User: A tryptophan on a loop stands out in this site, on a probable lipoprotein from Flavobacterium. How does the nanobody meet it?

Target: MKKISLFLVLFILVSCKSGQESKSNVELTSKKEVLFNDYAFEITKILSDSRCPEGTNCIWAGELVIEVSVWQEHKLIESSVLTFSQKTREENLAWFSKFLPKDKTLQSILISPNKTDKTLLLKDYKLKLVIIP

Starting nanobody: QVQLQESGGGSVQPGGSLTLSCAASGYTFSSYTMGWFRQAPGKENEGVAAILASTGRTTYADSVKGRFTISRDNAKDTVYLRMNSLKPEDTAIYYCASAKGDSFALSAFAYWGQGTQVTVSS

This is the structural model for those sequences.
């Protein structure tokens, strides 16, 4: 009595669940930290924060203006003033993408915290870079 | 005592130009965002233009972009609104106002001038 081979059952179980879209998040803060490709990033100044505070009525949406420094192997590579508004999204994505690995795409940049009636300090600001492979 | 005084209003024909001025006193002018607002008869008050305290960046209502220019002179404690290519719908009382720091929240504009009339008609 020949036993039927069970290779077919094993092949079905080897179906890999390849993560189709695995987002990764990297955060920029006022602390100099390596984020990708040996580049370290640091928010060095908050030049202006005119974003609409939560719970208020604003005539215009406003913007955030910051200075960011980029370092490689303890050496300053670039320092740039970035403006975050509805009009500057693509410009900011392009600027950060210069430092990304070629196989990665920067999807969005999220700013936290939202502005409130409380004064924010440099150490409070975070940029979340949402990266997809 | 904070005072804001507008000047430069008047009557012009369509396509004409005017420059409004607002002289400020009683506070540290350079620390304030300055704004121009207008109110036409029977309409709500509308933000026209603003210039931020910290960076000097400007913003405009869509209806005036390309025609109006806001500027400030911190040495003279004065904000200006240069209005070109004026239209009948620009007819309104124009007010300057100030908000401490960088804010576009309406409630942050704590100081207001008395207004100056601009009339655009043939």
């Amino acid at each position: 009595m020949k036993k039927i081979s069970l290779f077919l059952v094993l092949f079905i179980l080897v179906s890999c669940k390849s993560g189709q879209e695995s987002k990764s998040n990297v955060e920029l803060t006022s602390k100099k930290e390596v984020l990708f490709n040996d580049y370290a990033f640091e928010i060095t100044k908050i030049l202006s924060d005119s974003r609409c505070p939560e719970g208020t009525n604003c005539i215009w949406a406003g913007e955030l203006v910051i200075e960011v420094s980029v370092w490689q192997e303890h050496k300053l590579i670039e320092s740039s003033v970035l403006t975050f508004s509805q009009k500057t999204r693509e410009e900011n994505l392009a600027w950060f993408s210069k430092f990304l690995p070629k196989d990665k795409t920067l999807q969005s940049i999220l700013i936290s915290p939202n502005k409130t009636d409380k004064t924010l300090l440099l150490k409070d600001y975070k940029l979340k870079l949402v990266i997809i492979p | 005592q904070v005072q804001l005084q507008e000047s430069g209003g008047g009557s012009v024909q369509p396509g004409g130009s005017l420059t409004l001025s607002c002289a400020a006193s009683g506070y540290t002018f350079s620390s304030y965002t300055m704004g121009w607002f207008r109110q036409a008869p029977g309409k709500e008050n509308e933000g026209v233009a603003a210039i931020l305290a910290s960076t000097g960046r400007t913003t405009y209502a869509d209806s005036v972009k390309g025609r109006f220019t806001i500027s400030r002179d911190n040495a003279k404690d004065t904000v200006y609104l240069r209005m070109n290519s004026l239209k009948p719908e620009d007819t309104a009382i124009y007010y300057c106002a100030s908000a401490k720091g960088d804010s576009f929240a309406l409630s942050a504009f704590a100081y207001w001038g008395q207004g100056t009339q601009v009339t655009v008609s043939s």

Reply: The target's W60 lies against the binder's A50 and T59 in CDR2 and F104 in CDR3, while its neighbour I59 meets the binder's F37, L106 and F109. Numbering runs sequentially along each chain, without an antibody scheme. Every structure and outcome here is computed, and none is confirmed by experiment.

User: The first step is F104→Y. That phenylalanine rests on the target's S50, W60 and G62, with a backbone hydrogen bond to I59. What does a hydroxyl do?

Reply: It is predicted to strengthen binding, and this design becomes the incumbent, the best so far. Tyrosine keeps the same contacts. Its polar tip may suit the surface near the target's serine, but no new hydrogen bond appears to explain the gain.

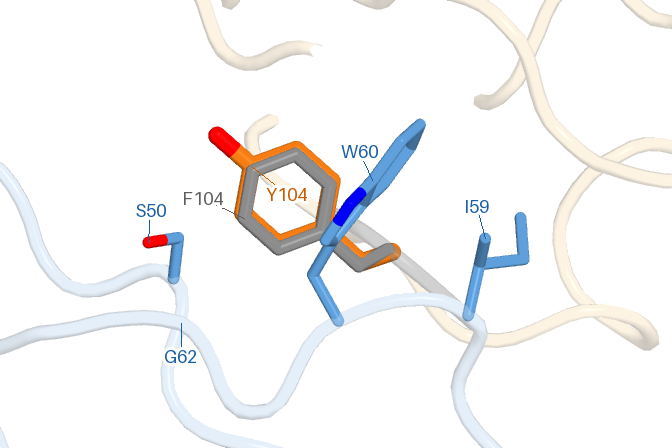
F104→Y beside the target's S50, I59, W60 and G62, with the old side chain gray, the new one orange and target residues blue. Throughout, dashed lines are the polar contacts of just the one model drawn; only those that persist from model to model count as bonds in the text.

User: What about L52→K in CDR2, where leucine sits against the target's S50?

Reply: The lysine variant is predicted to bind far more weakly, and it is dropped. No reliable bound arrangement emerges. A plausible cause is the cost of putting a charge into a close-fitting spot.

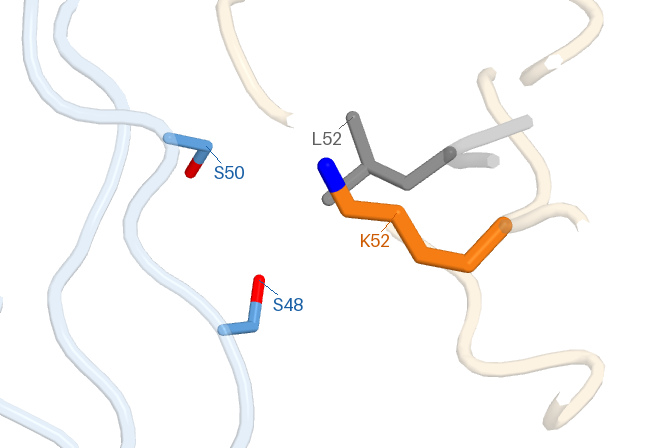
L52→K near the target's S48 and S50.

User: In the incumbent, the binder's T55 touches the target's L47. How does T55→Q fare?

Reply: It comes out ahead in the prediction and is carried forward. Glutamine still lies on L47, and the binder's S54 now meets the target's S48. The longer side chain may let CDR2 settle more closely along this strand.

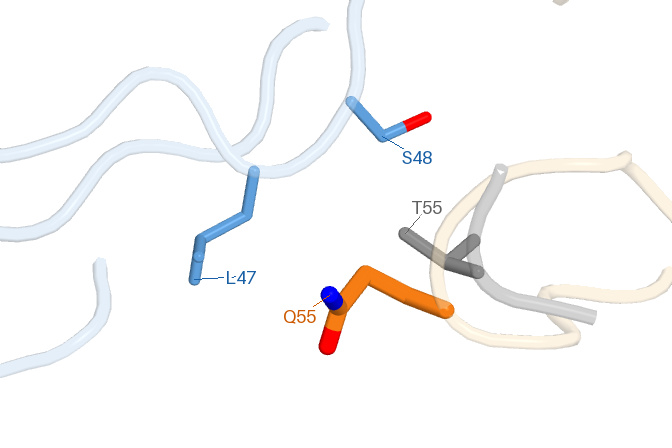
T55→Q with the target's L47 and S48.

User: The binder's A50 lies against the target's W60. What happens with A50→Y?

Reply: The design falls far behind in the prediction, so alanine stays. The complex cannot be placed with confidence. Probably the small methyl group leaves room for the tryptophan, and a ring competes for that space.

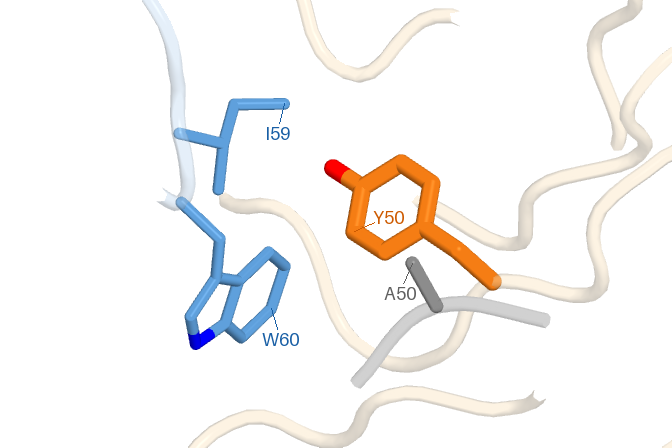
A50→Y next to the target's I59 and W60.

User: And F109→I, replacing a CDR3 ring that leans on the target's I59?

Reply: Predicted binding is about the same, and the incumbent stands. Isoleucine makes no lasting contact with the target, and the backbone hydrogen bond between the binder's Y60 and the target's W60 is lost. Neither interaction seems essential here.

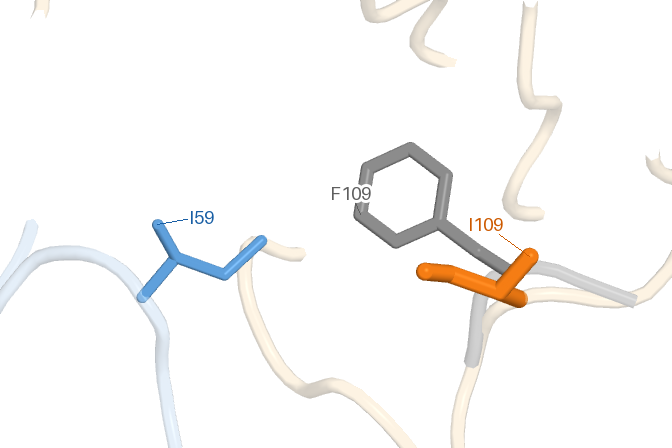
F109→I with the target's I59.

User: The binder's A105 only grazes the target's T56, N57 and C58. What does A105→S do?

Reply: It leaves the prediction essentially level and is not kept. Serine brushes the same residues, along with P53. It is close to alanine in size, and its hydroxyl apparently finds no useful partner.

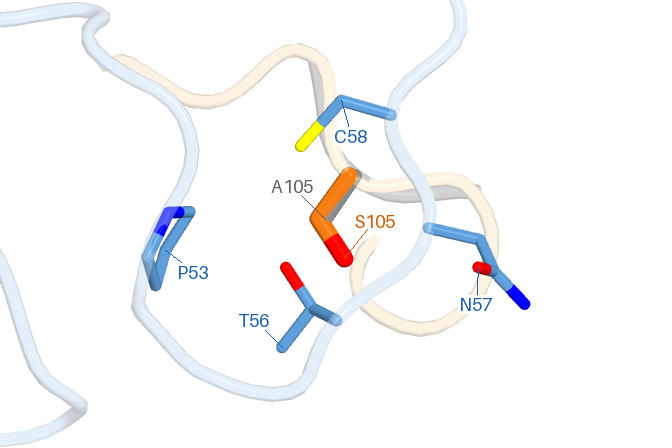
A105→S facing the target's P53, T56, N57 and C58.

User: Next door, L106 touches the target's I59 and shares a backbone hydrogen bond with N57. How about L106→F?

Reply: There is no real change in predicted binding, so leucine remains. Phenylalanine preserves both interactions and also spreads over N57 and C58. The position seems to have room for a ring, but extra contact need not bring a benefit.

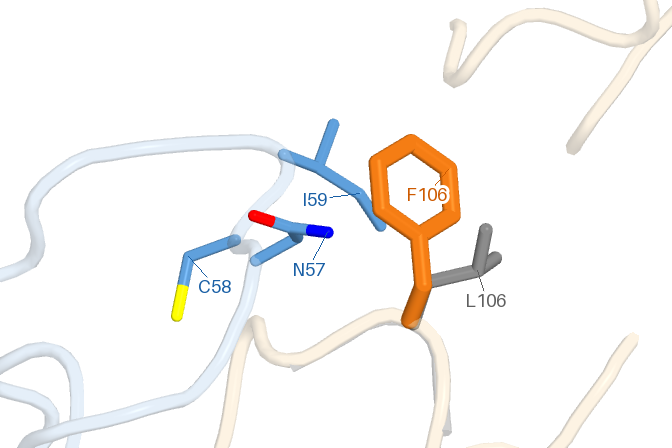
L106→F alongside the target's N57, C58 and I59.

User: The binder's Y104 covers the target's S50, W60 and G62 and bonds to I59 through its backbone. What follows from Y104→K?

Reply: This substitution is predicted to diminish binding sharply, and tyrosine stays. The model finds no convincing way to dock the variant. A flexible, charged chain is presumably a poor replacement for a flat ring beside tryptophan.

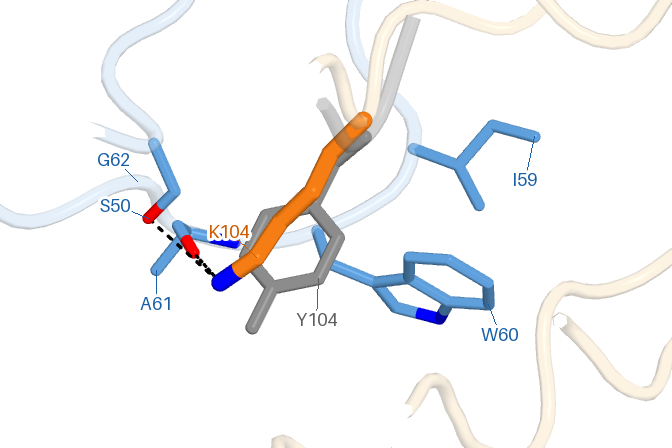
Y104→K among the target's S50, I59, W60, A61 and G62.

User: The binder's T59 also touches the target's W60. What is the effect of T59→E?

Reply: Glutamate is predicted to boost binding and joins Y104 and Q55 in the incumbent. It still rests on W60, with no new salt bridge. Its methylene groups may fit the ring while the charge stays in water, though the contacts alone do not account for the improvement.

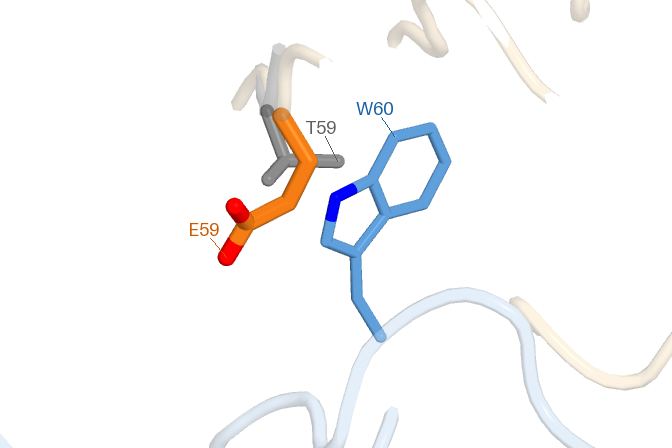
T59→E against the target's W60.

User: K100 in CDR3 has no consistent contact with the target. Does K100→R matter?

Reply: The prediction hardly moves, and lysine is retained. Arginine does not engage the target either, so exchanging one positive side chain for another probably changes little at the interface.

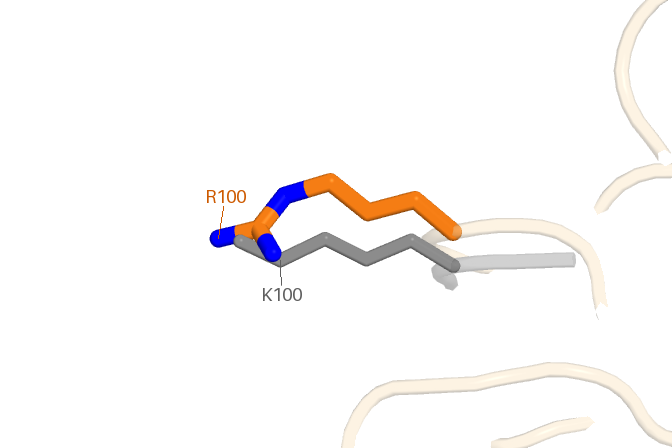
K100→R, with no target residue near enough to be drawn.

User: In the incumbent, A105 skims the target's P53, T56, N57 and C58. How does A105→F do?

Reply: It is predicted to bind much worse and is set aside. The ring does press on P53, T56 and C58. Since serine is tolerated, bulk is the likely problem, perhaps disturbing how the binder's neighbouring residues 104 and 106 sit against the target's backbone.

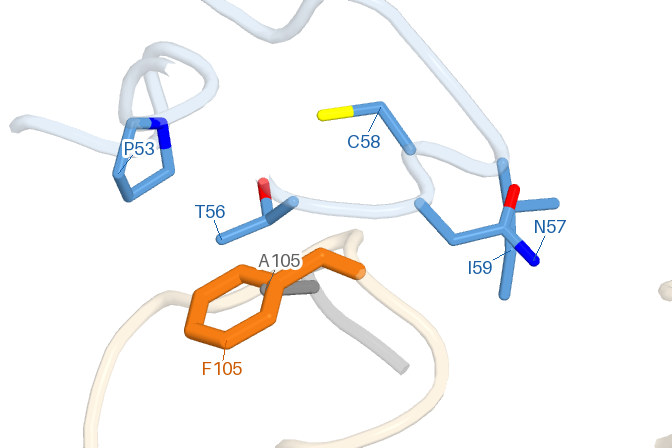
A105→F with the target's P53, T56, N57, C58 and I59.

User: What about Y104→L, again replacing the ring over the target's S50, W60 and G62?

Reply: Leucine is predicted to weaken binding greatly, so the incumbent is unchanged. It keeps S50, W60 and the backbone bond to I59 but misses G62, and the binder's D102 loses its backbone hydrogen bond to the target's K115. Hydrophobicity alone appears insufficient without a ring's reach and flat shape.

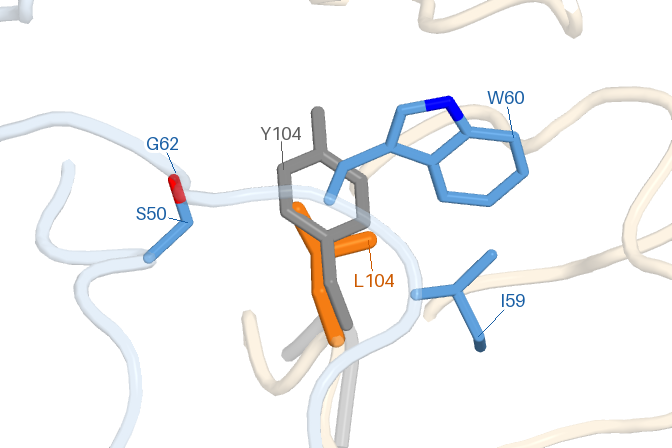
Y104→L beside the target's S50, I59, W60 and G62.

User: And Y104→G, which removes the side chain from that same patch?

Reply: Glycine comes out far behind in the prediction and is discarded. No dependable complex forms in the model. Glycine could in principle still make the backbone bond, so the ring's packing, and perhaps a less flexible loop, seem necessary.

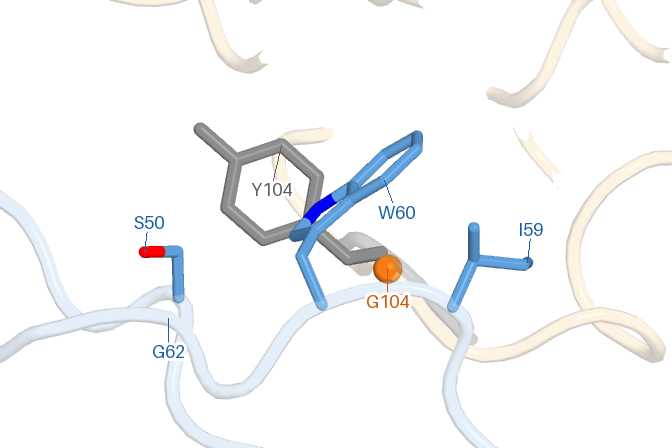
Y104→G near the target's S50, I59, W60 and G62.

User: The binder's Q55 lies on the target's L47. What does Q55→H give?

Reply: Histidine is predicted to bind more weakly, and glutamine stays. The L47 contact survives, but the binder's R57 no longer packs against the target's E63, and the binder's D102 loses its hydrogen bond to the target's S48. The stiffer ring may shift the nanobody enough to loosen these interactions.

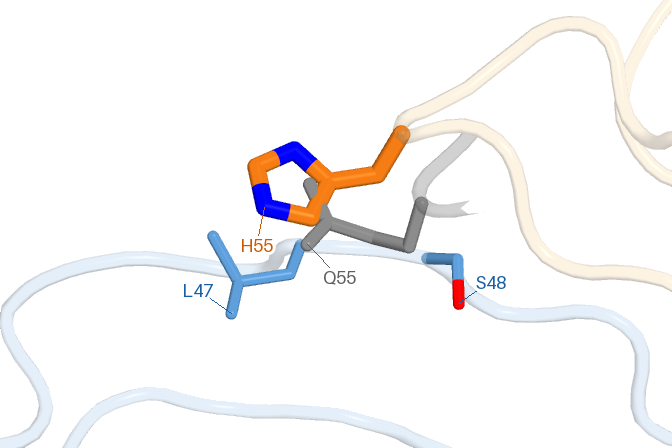
Q55→H with the target's L47 and S48.

User: How does A105→Y fare, where alanine lightly touches the target's P53, T56, N57 and C58?

Reply: It is predicted to bind worse, though less severely than the phenylalanine variant, and is not adopted. Tyrosine likewise presses on P53, T56 and C58. Both results suggest that a ring crowds this spot, but the contacts do not explain why tyrosine costs less.

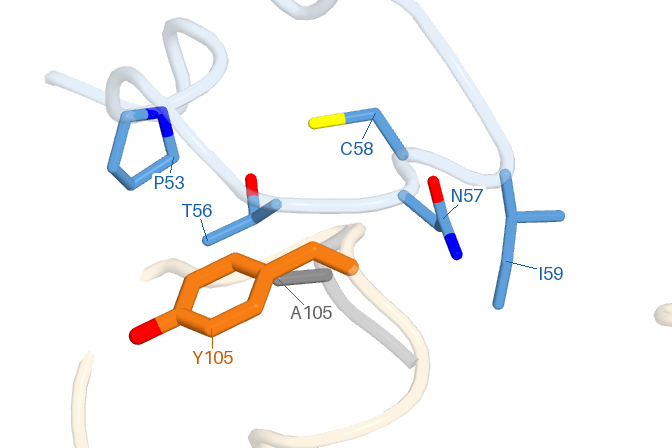
A105→Y facing the target's P53, T56, N57, C58 and I59.

User: Which design is best overall?

Reply: The one carrying T55→Q/T59→E/F104→Y. It is predicted to bind much more tightly than the starting nanobody, and its interface is modelled with confidence.

Final nanobody: QVQLQESGGGSVQPGGSLTLSCAASGYTFSSYTMGWFRQAPGKENEGVAAILASQGRTEYADSVKGRFTISRDNAKDTVYLRMNSLKPEDTAIYYCASAKGDSYALSAFAYWGQGTQVTVSS

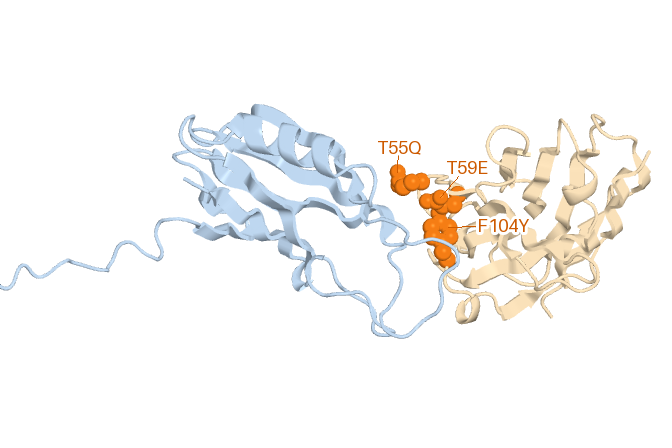
The whole final complex, with the target pale blue, the binder pale orange and the side chains that differ from the start as orange spheres.

User: What does this target want from a binder?

Reply: The predictions favor a close fit around the target's I59 and W60. The clearest need is an aromatic ring at binder position 104, preferably tyrosine, spanning the target's S50, W60 and G62. Backbone hydrogen bonds from binder positions 104 and 106 to the target's I59 and N57 hold CDR3 along that loop.

In CDR2, they favor a small alanine at 50 and glutamate at 59 against the tryptophan, leucine at 52 against the target's S50, and glutamine at 55 against its L47. The binder's R57 forms a salt bridge with the target's E63, and its D102 bonds to the target's S48 and K115, although no substitution tests either directly.

Binder position 105 does best small, as alanine or serine, while 100, 106 and 109 tolerate the conservative or hydrophobic swaps tried. The changes to avoid, by these predictions, are rings at 50 or 105, lysine at 52, histidine at 55, and loss of the aromatic ring at 104.